# Varying a nanobody against HlyU

A histidine, flanked by a glutamate and a glycine, sits midway along a strand of the target, the bacterial transcriptional activator HlyU. That strand and helical residues near both ends of the chain form the site considered here.

Target sequence: MSFLKSLFGGRKPAEDRPPAETGRIEHNGFVIIARPYKVGGEYQTAGLITREIGGVLREHGFVRAERHGTLEAAGDYSLTKGRQIVDQLGERLFD

Starting nanobody: EVQLVESGGGLVQPGGSLRLSCAASGRTSTIRDMAWYRQAPGKGRELVAGITSGGSTIYADSVKGRFTISRDNAKNTLYLQMNSLRPEDTAVYYCVALTIRILPGDYPSFARITYWGQGTLVTVSS

Here is the predicted structure of the unmutated complex.
């Protein structure tokens, strides 16, 4: 996963690209972004949870065990898991 | 947590030079990438230059050939050498650091926090 794009405004110093965003929601002041990625013939559950607090952008990237046969299904599930993570951890997800 | 403190701003005539510094303190071992951003009056923040922990750099087109970003990892300090300054370079310049922690667990996850300094003013005026 390339982290340079979030800081460099999308400019590339020859880094790998992150998986495409398939969806996003807002939940309890957090932004949850689905970013499932292909593994073999399936799609891995994965995403990003973000919040800006006092001018400081905080991000939590997650991957989960569940794989799905379609990108749409993996994306939907990734948003559901992101919401669960926010519900369980709140701000501690940046610890 | 990471704290960033910029210095070196000031008033300079067109064609002049300034060197900005940014001292990082706190959990600096988590810093991966650093950058300079600037914000001119009435405008949004824009990337000026960025540098990775491995030394790879990028520059905004407007500053290529005039500005040089560098970092001293041993001192946790970021620099911006600004030459051939123009009035349009007038802005508040911000030091930015991207930190990353890999989190324990059965599956890969991370915490990524972007820190900003309070800024240092550069005014280019005759």
């Amino acid at each position: 996963m390339s982290f340079l794009k979030s800081l460099f405004g999308g400019r590339k110093p020859a880094e790998d690209r992150p998986p495409a965003e398939t969806g996003r929601i807002e939940h309890n002041g957090f932004v949850i972004i689905a970013r499932p990625y292909k593994v073999g013939g399936e799609y891995q559950t994965a995403g990003l949870i973000t919040r800006e607090i006092g001018g400081v952008l905080r991000e939590h990237g997650f991957v989960r065990a569940e794989r799905h046969g379609t990108l749409e299904a993996a994306g939907d599930y990734s948003l559901t898991k992101g919401r669960q993570i926010v519900d369980q951890l709140g701000e501690r997800l940046f610890d | 947590e990471v704290q960033l403190v910029e210095s070196g701003g000031g008033l300079v005539q067109p064609g002049g030079s300034l060197r900005l510094s940014c001292a990082a303190s706190g959990r600096t071992s988590t810093i991966r990438d650093m950058a300079w951003y600037r914000q001119a009056p009435g405008k949004g923040r824009e990337l000026v230059a960025g540098i990775t922990s491995g030394g790879s750099t990028i520059y905004a087109d407007s500053v290529k050939g005039r500005f040089t970003i560098s970092r001293d990892n041993a001192k946790n300090t970021l620099y911006l050498q600004m030459n051939s300054l123009r009035p349009e370079d007038t802005a508040v310049y911000y030091c930015v650091a991207l930190t990353i922690r890999i989190l324990p667990g059965d599956y890969p996850s991370f915490a990524r926090i972007t820190y900003w300094g309070q800024g240092t003013l550069v005014t280019v005026s005759s």

All structures and outcomes are computed rather than measured, with each change judged by how its predicted interface scores. Numbering runs sequentially along each chain, not by an antibody scheme. Changes are always in the binder, and each design is compared with the baseline, the best sequence so far.

## Design 1

Problem: In CDR3, A111 rests against target F94. What follows from A to N at position 111?

Solution: The design is far superior by the score and becomes the baseline. N111 keeps that contact and hydrogen-bonds to target H60 and the backbone of L93, F94 and D95. Its amide probably satisfies polar groups that a methyl cannot.

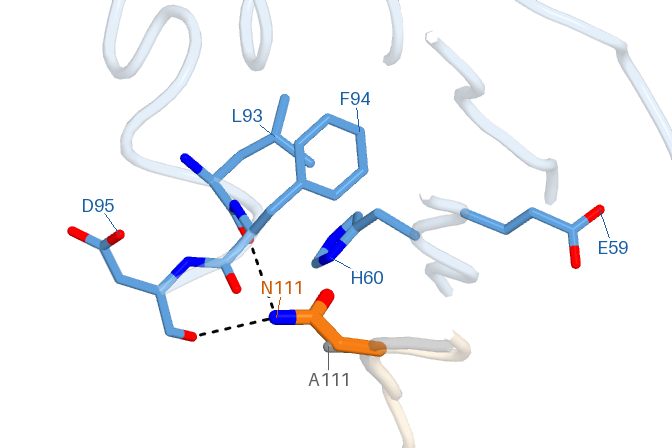
A to N at position 111 near target H60, L93, F94 and D95, with the old side chain gray, the new orange and the target blue. The close-ups each come from a single predicted structure, whose polar contacts are dashed; some don't hold up in repeat predictions, and the text doesn't count them.

## Design 2

Problem: A35 in CDR1 grazes target L7, while F110 in CDR3 lies against L48 and G61, pairing backbones with G61. How do A to K at position 35 and F to R at 110 fare?

Solution: They are expected to reduce affinity greatly and are dropped. No reliable pose emerges. Placing charges at two nonpolar contacts may be the cause.

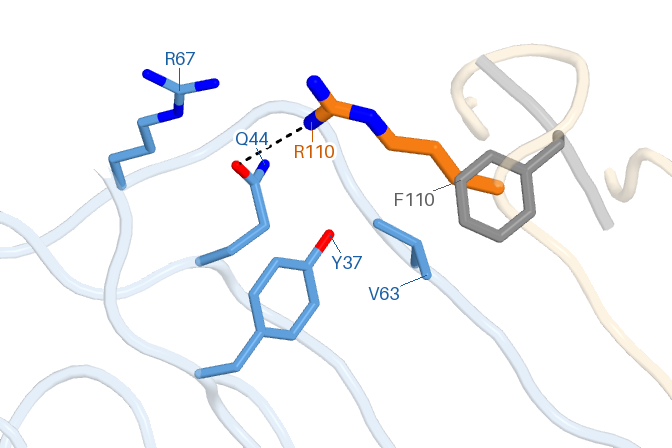
F to R at position 110, the old binder overlaid on the new pose, with target Y37, Q44, V63 and R67.

## Design 3

Problem: L98 in CDR3 brushes target L4 and L7. Does L to I at position 98 matter?

Solution: The score is about level, and the baseline stays. I98 settles against target L7, apparently a comparable hydrophobic fit.

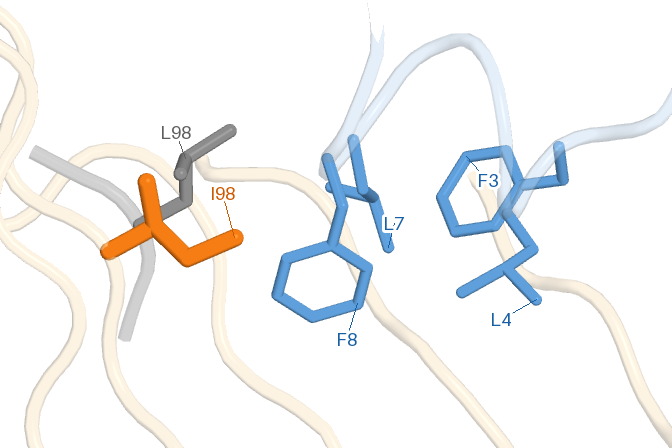
L to I at position 98, with target F3, L4, L7 and F8.

## Design 4

Problem: G50 in CDR2 has no lasting contact, L98 skims target L4 and L7, and F110 meets L48 and G61. What about G to Y at position 50, L to Y at 98 and F to R at 110?

Solution: This set is far inferior by the score and is discarded. The binder cannot be placed with confidence, perhaps through crowding by the tyrosines or loss of the phenyl ring.

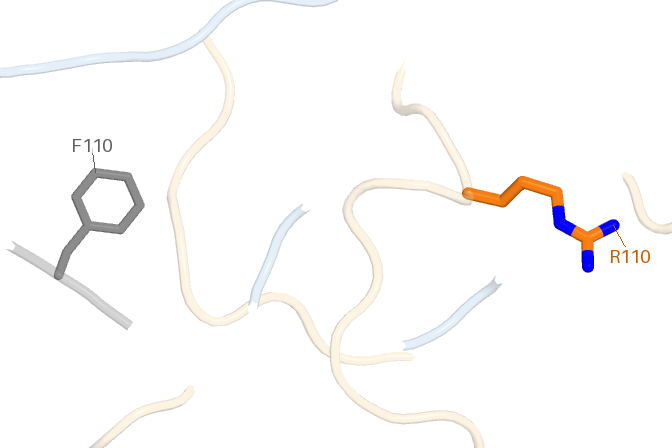
F to R at position 110, the old binder overlaid on the new pose.

## Design 5

Problem: R32 in CDR1 and I100 in CDR3 lack stable partners, while I113 leans on target R58. What comes of R to K at position 32, I to G at 100 and I to H at 113?

Solution: A large reduction in affinity is expected, so the baseline holds. The pose is uncertain. Glycine may loosen CDR3, and histidine may fit the strand poorly.

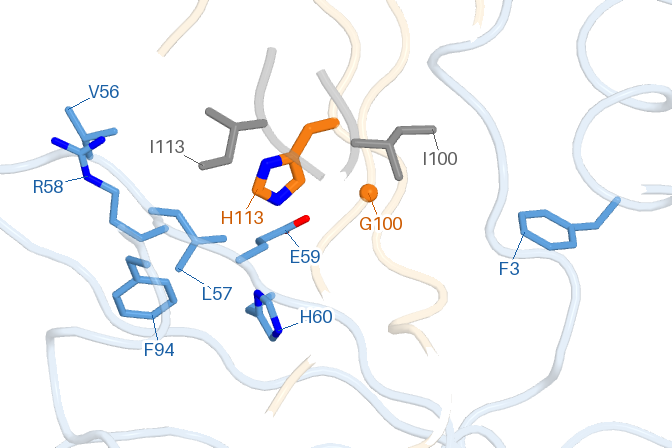
I to H at position 113 and I to G at 100, with target F3, V56 and R58.

## Design 6

Problem: Neither S56 in CDR2 nor I100 consistently reaches the target. What do S to N at position 56 and I to L at 100 do?

Solution: They are expected to enhance affinity, and both are carried forward. N56 grazes target L4, and L100 nestles against F3. Added hydrophobic contact may help, though neither change is tested alone.

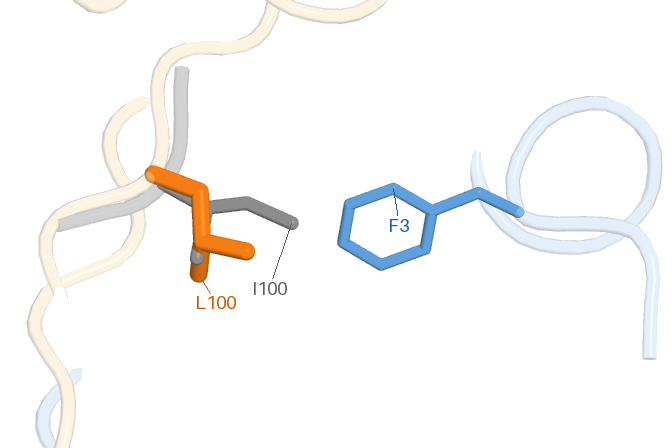
I to L at position 100, with target F3.

## Design 7

Problem: G50 now skims target L4 and F8, and Y115 in CDR3 rests on V56. How do G to R at position 50 and Y to F at 115 compare?

Solution: Inferior by the score, the pair is dropped. F115 retains target V56, while R50 meets F8 but approaches the like-charged R11. The pose shifts: binder L47 and I58 lose target F8, and L98 trades L7 for F8. Bulk and repulsion may contribute.

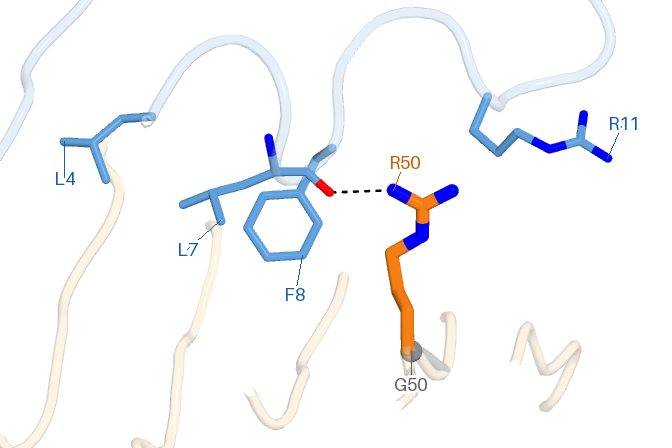
G to R at position 50, with target L4, L7, F8 and R11.

## Design 8

Problem: D33 in CDR1 touches target F3 and L4, and R101 in CDR3 hydrogen-bonds to the D95 backbone. What follows from D to S at position 33 and R to Y at 101?

Solution: Reduced affinity is expected, and neither is kept. S33 meets target L7, while Y101 finds no stable partner. In the shifted pose, binder Y37 loses its bond to the target L7 backbone and binder L47 leaves F8. These losses may together explain the decline.

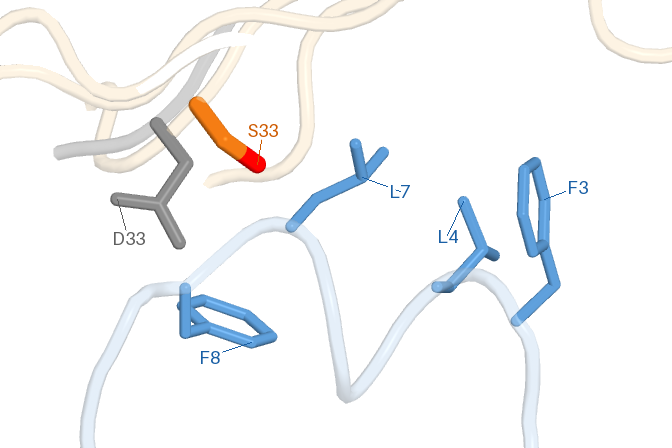
D to S at position 33, with target F3, L4, L7 and F8.

## Design 9

Problem: I58 in CDR2 contacts target L4 and F8, L98 contacts F3 and L7, and I113 contacts R58. What about I to L at position 58, L to I at 98 and I to L at 113?

Solution: The trio is superior by the score and becomes the baseline. L58 keeps both partners, I98 disengages, and L113 spans target V56 and R58. As the pose shifts, binder R112 gains target K12 and binder Y37 loses its bond to L7. Broader strand coverage may outweigh the losses.

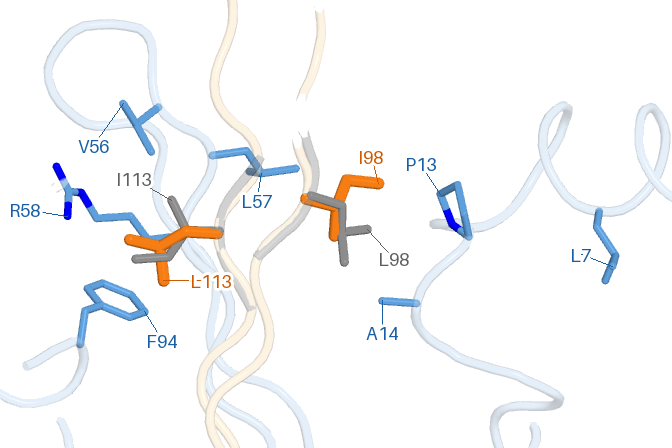
I to L at position 113 and L to I at 98, with target L7, V56 and R58.

## Design 10

Problem: L58 lies against target L4 and F8, L100 now brushes A14, and F110 covers L48 and G61. How do L to V at position 58, L to F at 100 and F to H at 110 fare?

Solution: They are expected to reduce affinity sharply and are set aside. With no dependable pose, contacts cannot explain why, though histidine is more polar than the ring it replaces.

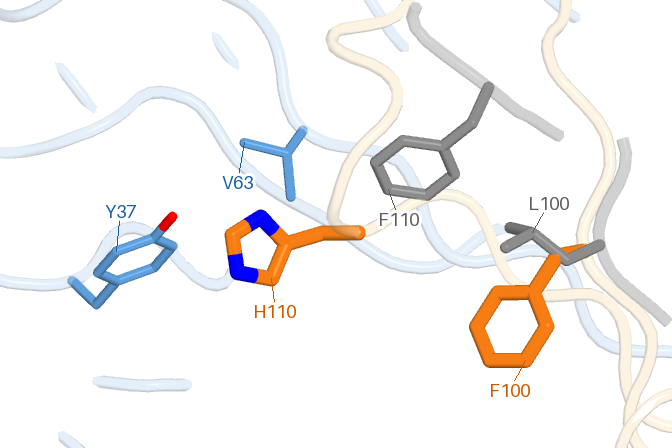
F to H at position 110 and L to F at 100, the old binder overlaid on the new pose, with target Y37 and V63.

## Design 11

Problem: L58 touches target L4 and F8. In CDR3, Y107 spans target V63, R64 and A65, and T114 pairs backbones with L57. What comes of L to I at position 58, Y to Q at 107 and T to L at 114?

Solution: The result is far inferior by the score, leaving the baseline intact. I58 and L114 preserve the old contacts, but Q107 reaches only target R64, with a hydrogen bond, and binder R112 loses K12. An amide may poorly replace the broad ring.

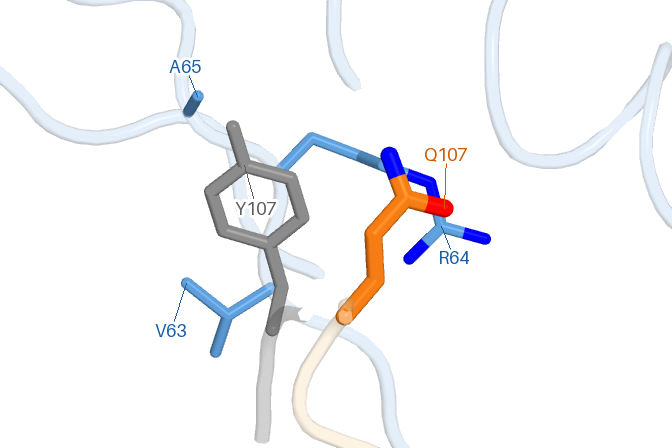
Y to Q at position 107, with target V63, R64 and A65.

## Design 12

Problem: F110 covers target L48 and G61. R112 in CDR3 touches target K12 and holds E59 by a salt bridge and a backbone bond. What do F to T at position 110 and R to G at 112 do?

Solution: Greatly reduced affinity is expected, and both are dropped. No trustworthy pose appears, plausibly because the ring and the charge pair vanish together.

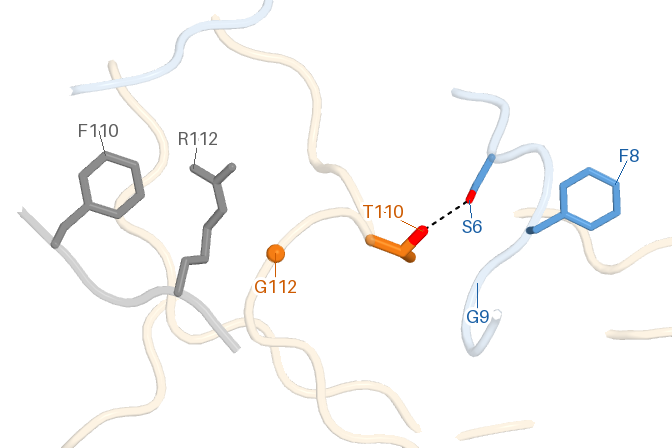
R to G at position 112 and F to T at 110, the old binder overlaid on the new pose, with target S6, F8 and G9.

## Design 13

Problem: R32 lacks a partner, Y107 spans target V63 to A65, and N111 bonds to H60 and the backbone of L93 to D95. What about R to K at position 32, Y to D at 107 and N to Q at 111?

Solution: By the score this is far inferior, and the baseline remains. K32 meets target L4, and D107 forms a salt bridge with R64 but abandons V63 and A65. Q111 keeps hydrogen bonds only to H60 and L93, and binder R112 loses K12. The new charge pair seemingly cannot repay the lost packing and bonds.

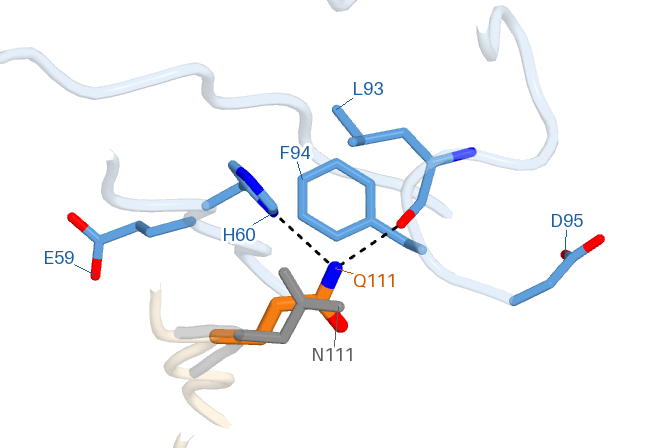
N to Q at position 111, with target H60, L93, F94 and D95.

## Design 14

Problem: R101 bonds to target D95, F110 covers L48 and G61, and R112 engages K12 and E59. What follows from R to T at position 101, F to Y at 110 and R to H at 112?

Solution: The set is expected to reduce affinity greatly and is not kept. T101 disengages, Y110 trades target L48 for a hydrogen bond to R35, and H112 retains only its backbone bond. Target L4 passes from binder L58 to D33. Backbone pairing survives at 110 and 112, suggesting that it is insufficient alone.

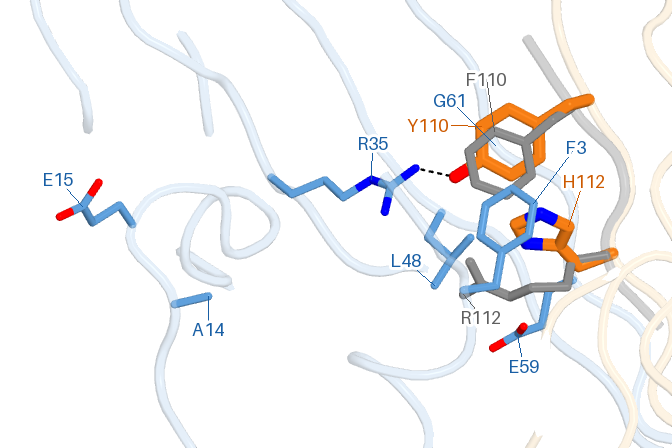
R to H at position 112 and F to Y at 110, with target R35, L48, E59 and G61.

## Design 15

Problem: L58 rests on target L4 and F8, and F110 on L48 and G61. How do L to M at position 58 and F to N at 110 compare?

Solution: Far inferior by the score, they are discarded. The pose moves, M58 keeps only target L4, N110 detaches, and binder R112 loses K12 and its E59 packing and salt bridge. The phenyl ring may help seat its neighbors.

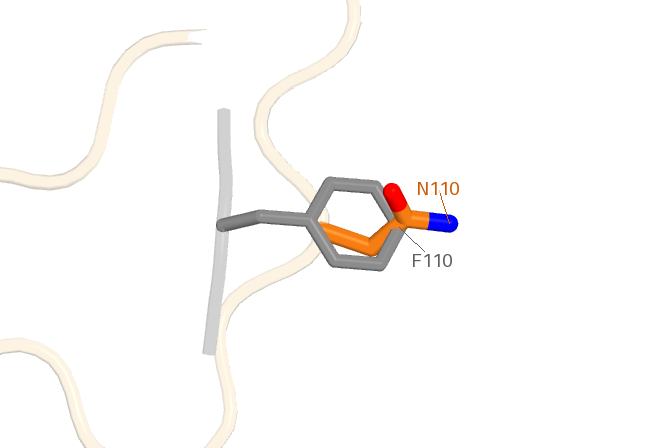
F to N at position 110, the old binder overlaid on the new pose.

## Design 16

Problem: L58 contacts target L4 and F8, while R112 engages K12 and E59. What comes of L to I at position 58 and R to K at 112?

Solution: A reduction in affinity is expected, so the baseline stands. I58 keeps only target F8. Binder K112 preserves the E59 interactions but misses target K12, while the F110 backbone gains a bond to H60. Charge alone may not replace arginine's reach.

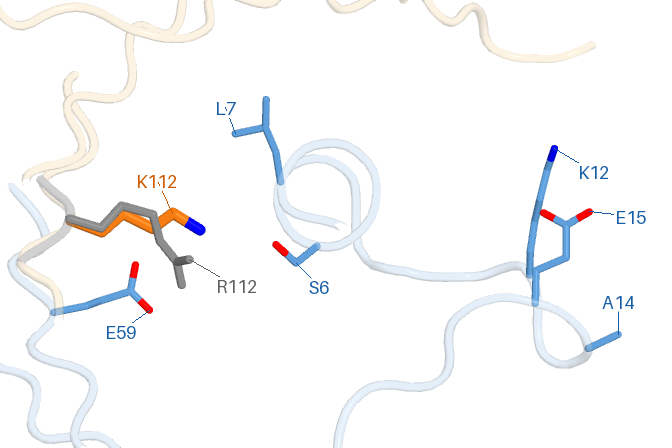
R to K at position 112, with target K12, A14, E15 and E59.

## Design 17

Problem: L58 sits against target L4 and F8. What does L to I at position 58 do alone?

Solution: The score is essentially unchanged, and L58 stays. The pose shifts and I58 has no lasting contact, so this packing seems dispensable. That points to lysine as the likelier liability in design 16.

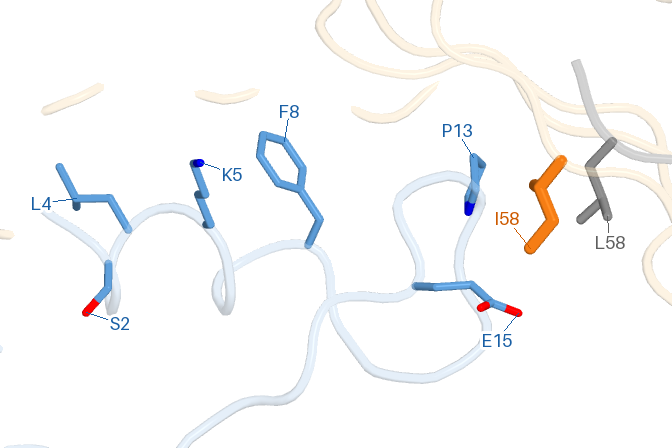
L to I at position 58, with target L4, K5 and F8.

## Design 18

Problem: F110 covers target L48 and G61, N111 bonds to H60 and the chain's end, and T114 pairs with L57. What about F to S at position 110, N to L at 111 and T to M at 114?

Solution: These changes are expected to reduce affinity steeply and are dropped. The binder's placement is unresolved. Losing both the ring and the amide is a plausible cause.

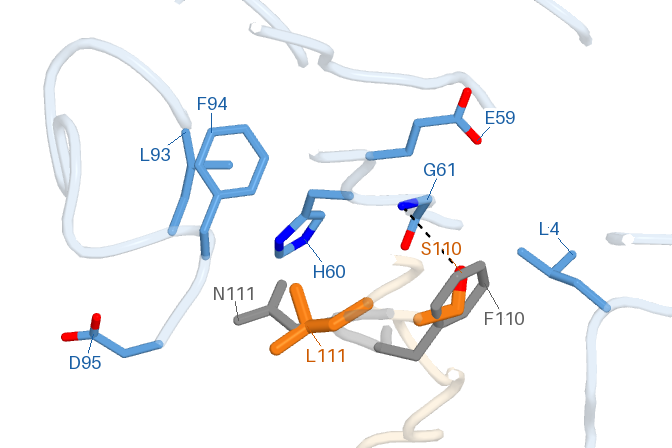
N to L at position 111 and F to S at 110, with target H60, G61 and L93 to D95.

## Design 19

Problem: R32 has no regular partner, and L103 in CDR3 grazes target H60 and D95. How do R to G at position 32 and L to I at 103 fare?

Solution: The pair is inferior by the score and is not kept. Neither new residue holds a contact, while binder P108 loses target V63 and R112 loses K12. The effect may be indirect, through loop shape.

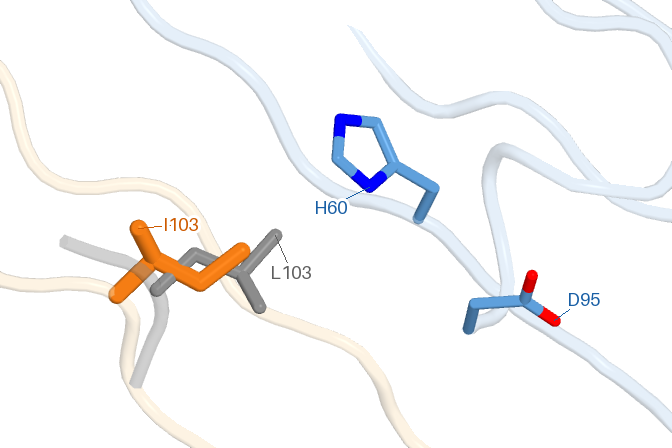
L to I at position 103, with target H60 and D95.

## What the predictions favor

Design 9 is the overall best, far superior to the start by the score and with a confidently predicted interface. It carries N56, L58, I98, L100, N111 and L113.

Final nanobody: EVQLVESGGGLVQPGGSLRLSCAASGRTSTIRDMAWYRQAPGKGRELVAGITSGGNTLYADSVKGRFTISRDNAKNTLYLQMNSLRPEDTAVYYCVAITLRILPGDYPSFNRLTYWGQGTLVTVSS

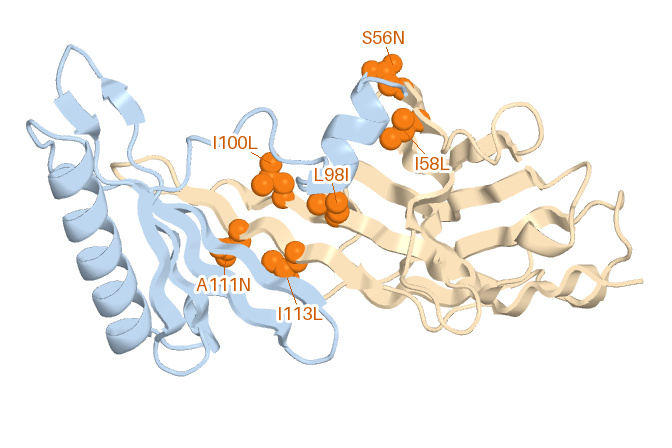
The final complex, with the target pale blue, the binder pale orange and side chains that differ from the start as orange spheres.

The predictions favor a CDR3 that runs along the target's strand, with binder positions 110, 112 and 114 pairing backbones with G61, E59 and L57. The clearest side-chain preference is asparagine at 111, whose short amide links target H60 to the C-terminal backbone.

Evidence from combined changes also favors phenylalanine at 110 against target L48 and G61, tyrosine at 107 across V63 to A65, arginine at 112 beside E59 and K12, arginine at 101 near D95, and leucine at 113 over V56 and R58. Binder positions 58 and 98 accept either leucine or isoleucine.

The predictions disfavor sets of changes that put positive charge near target L7, F8 and R11, remove the ring at 107, or replace N111 or R112. Every design with a more polar residue in place of F110 is far inferior by the score, although each also carries other changes.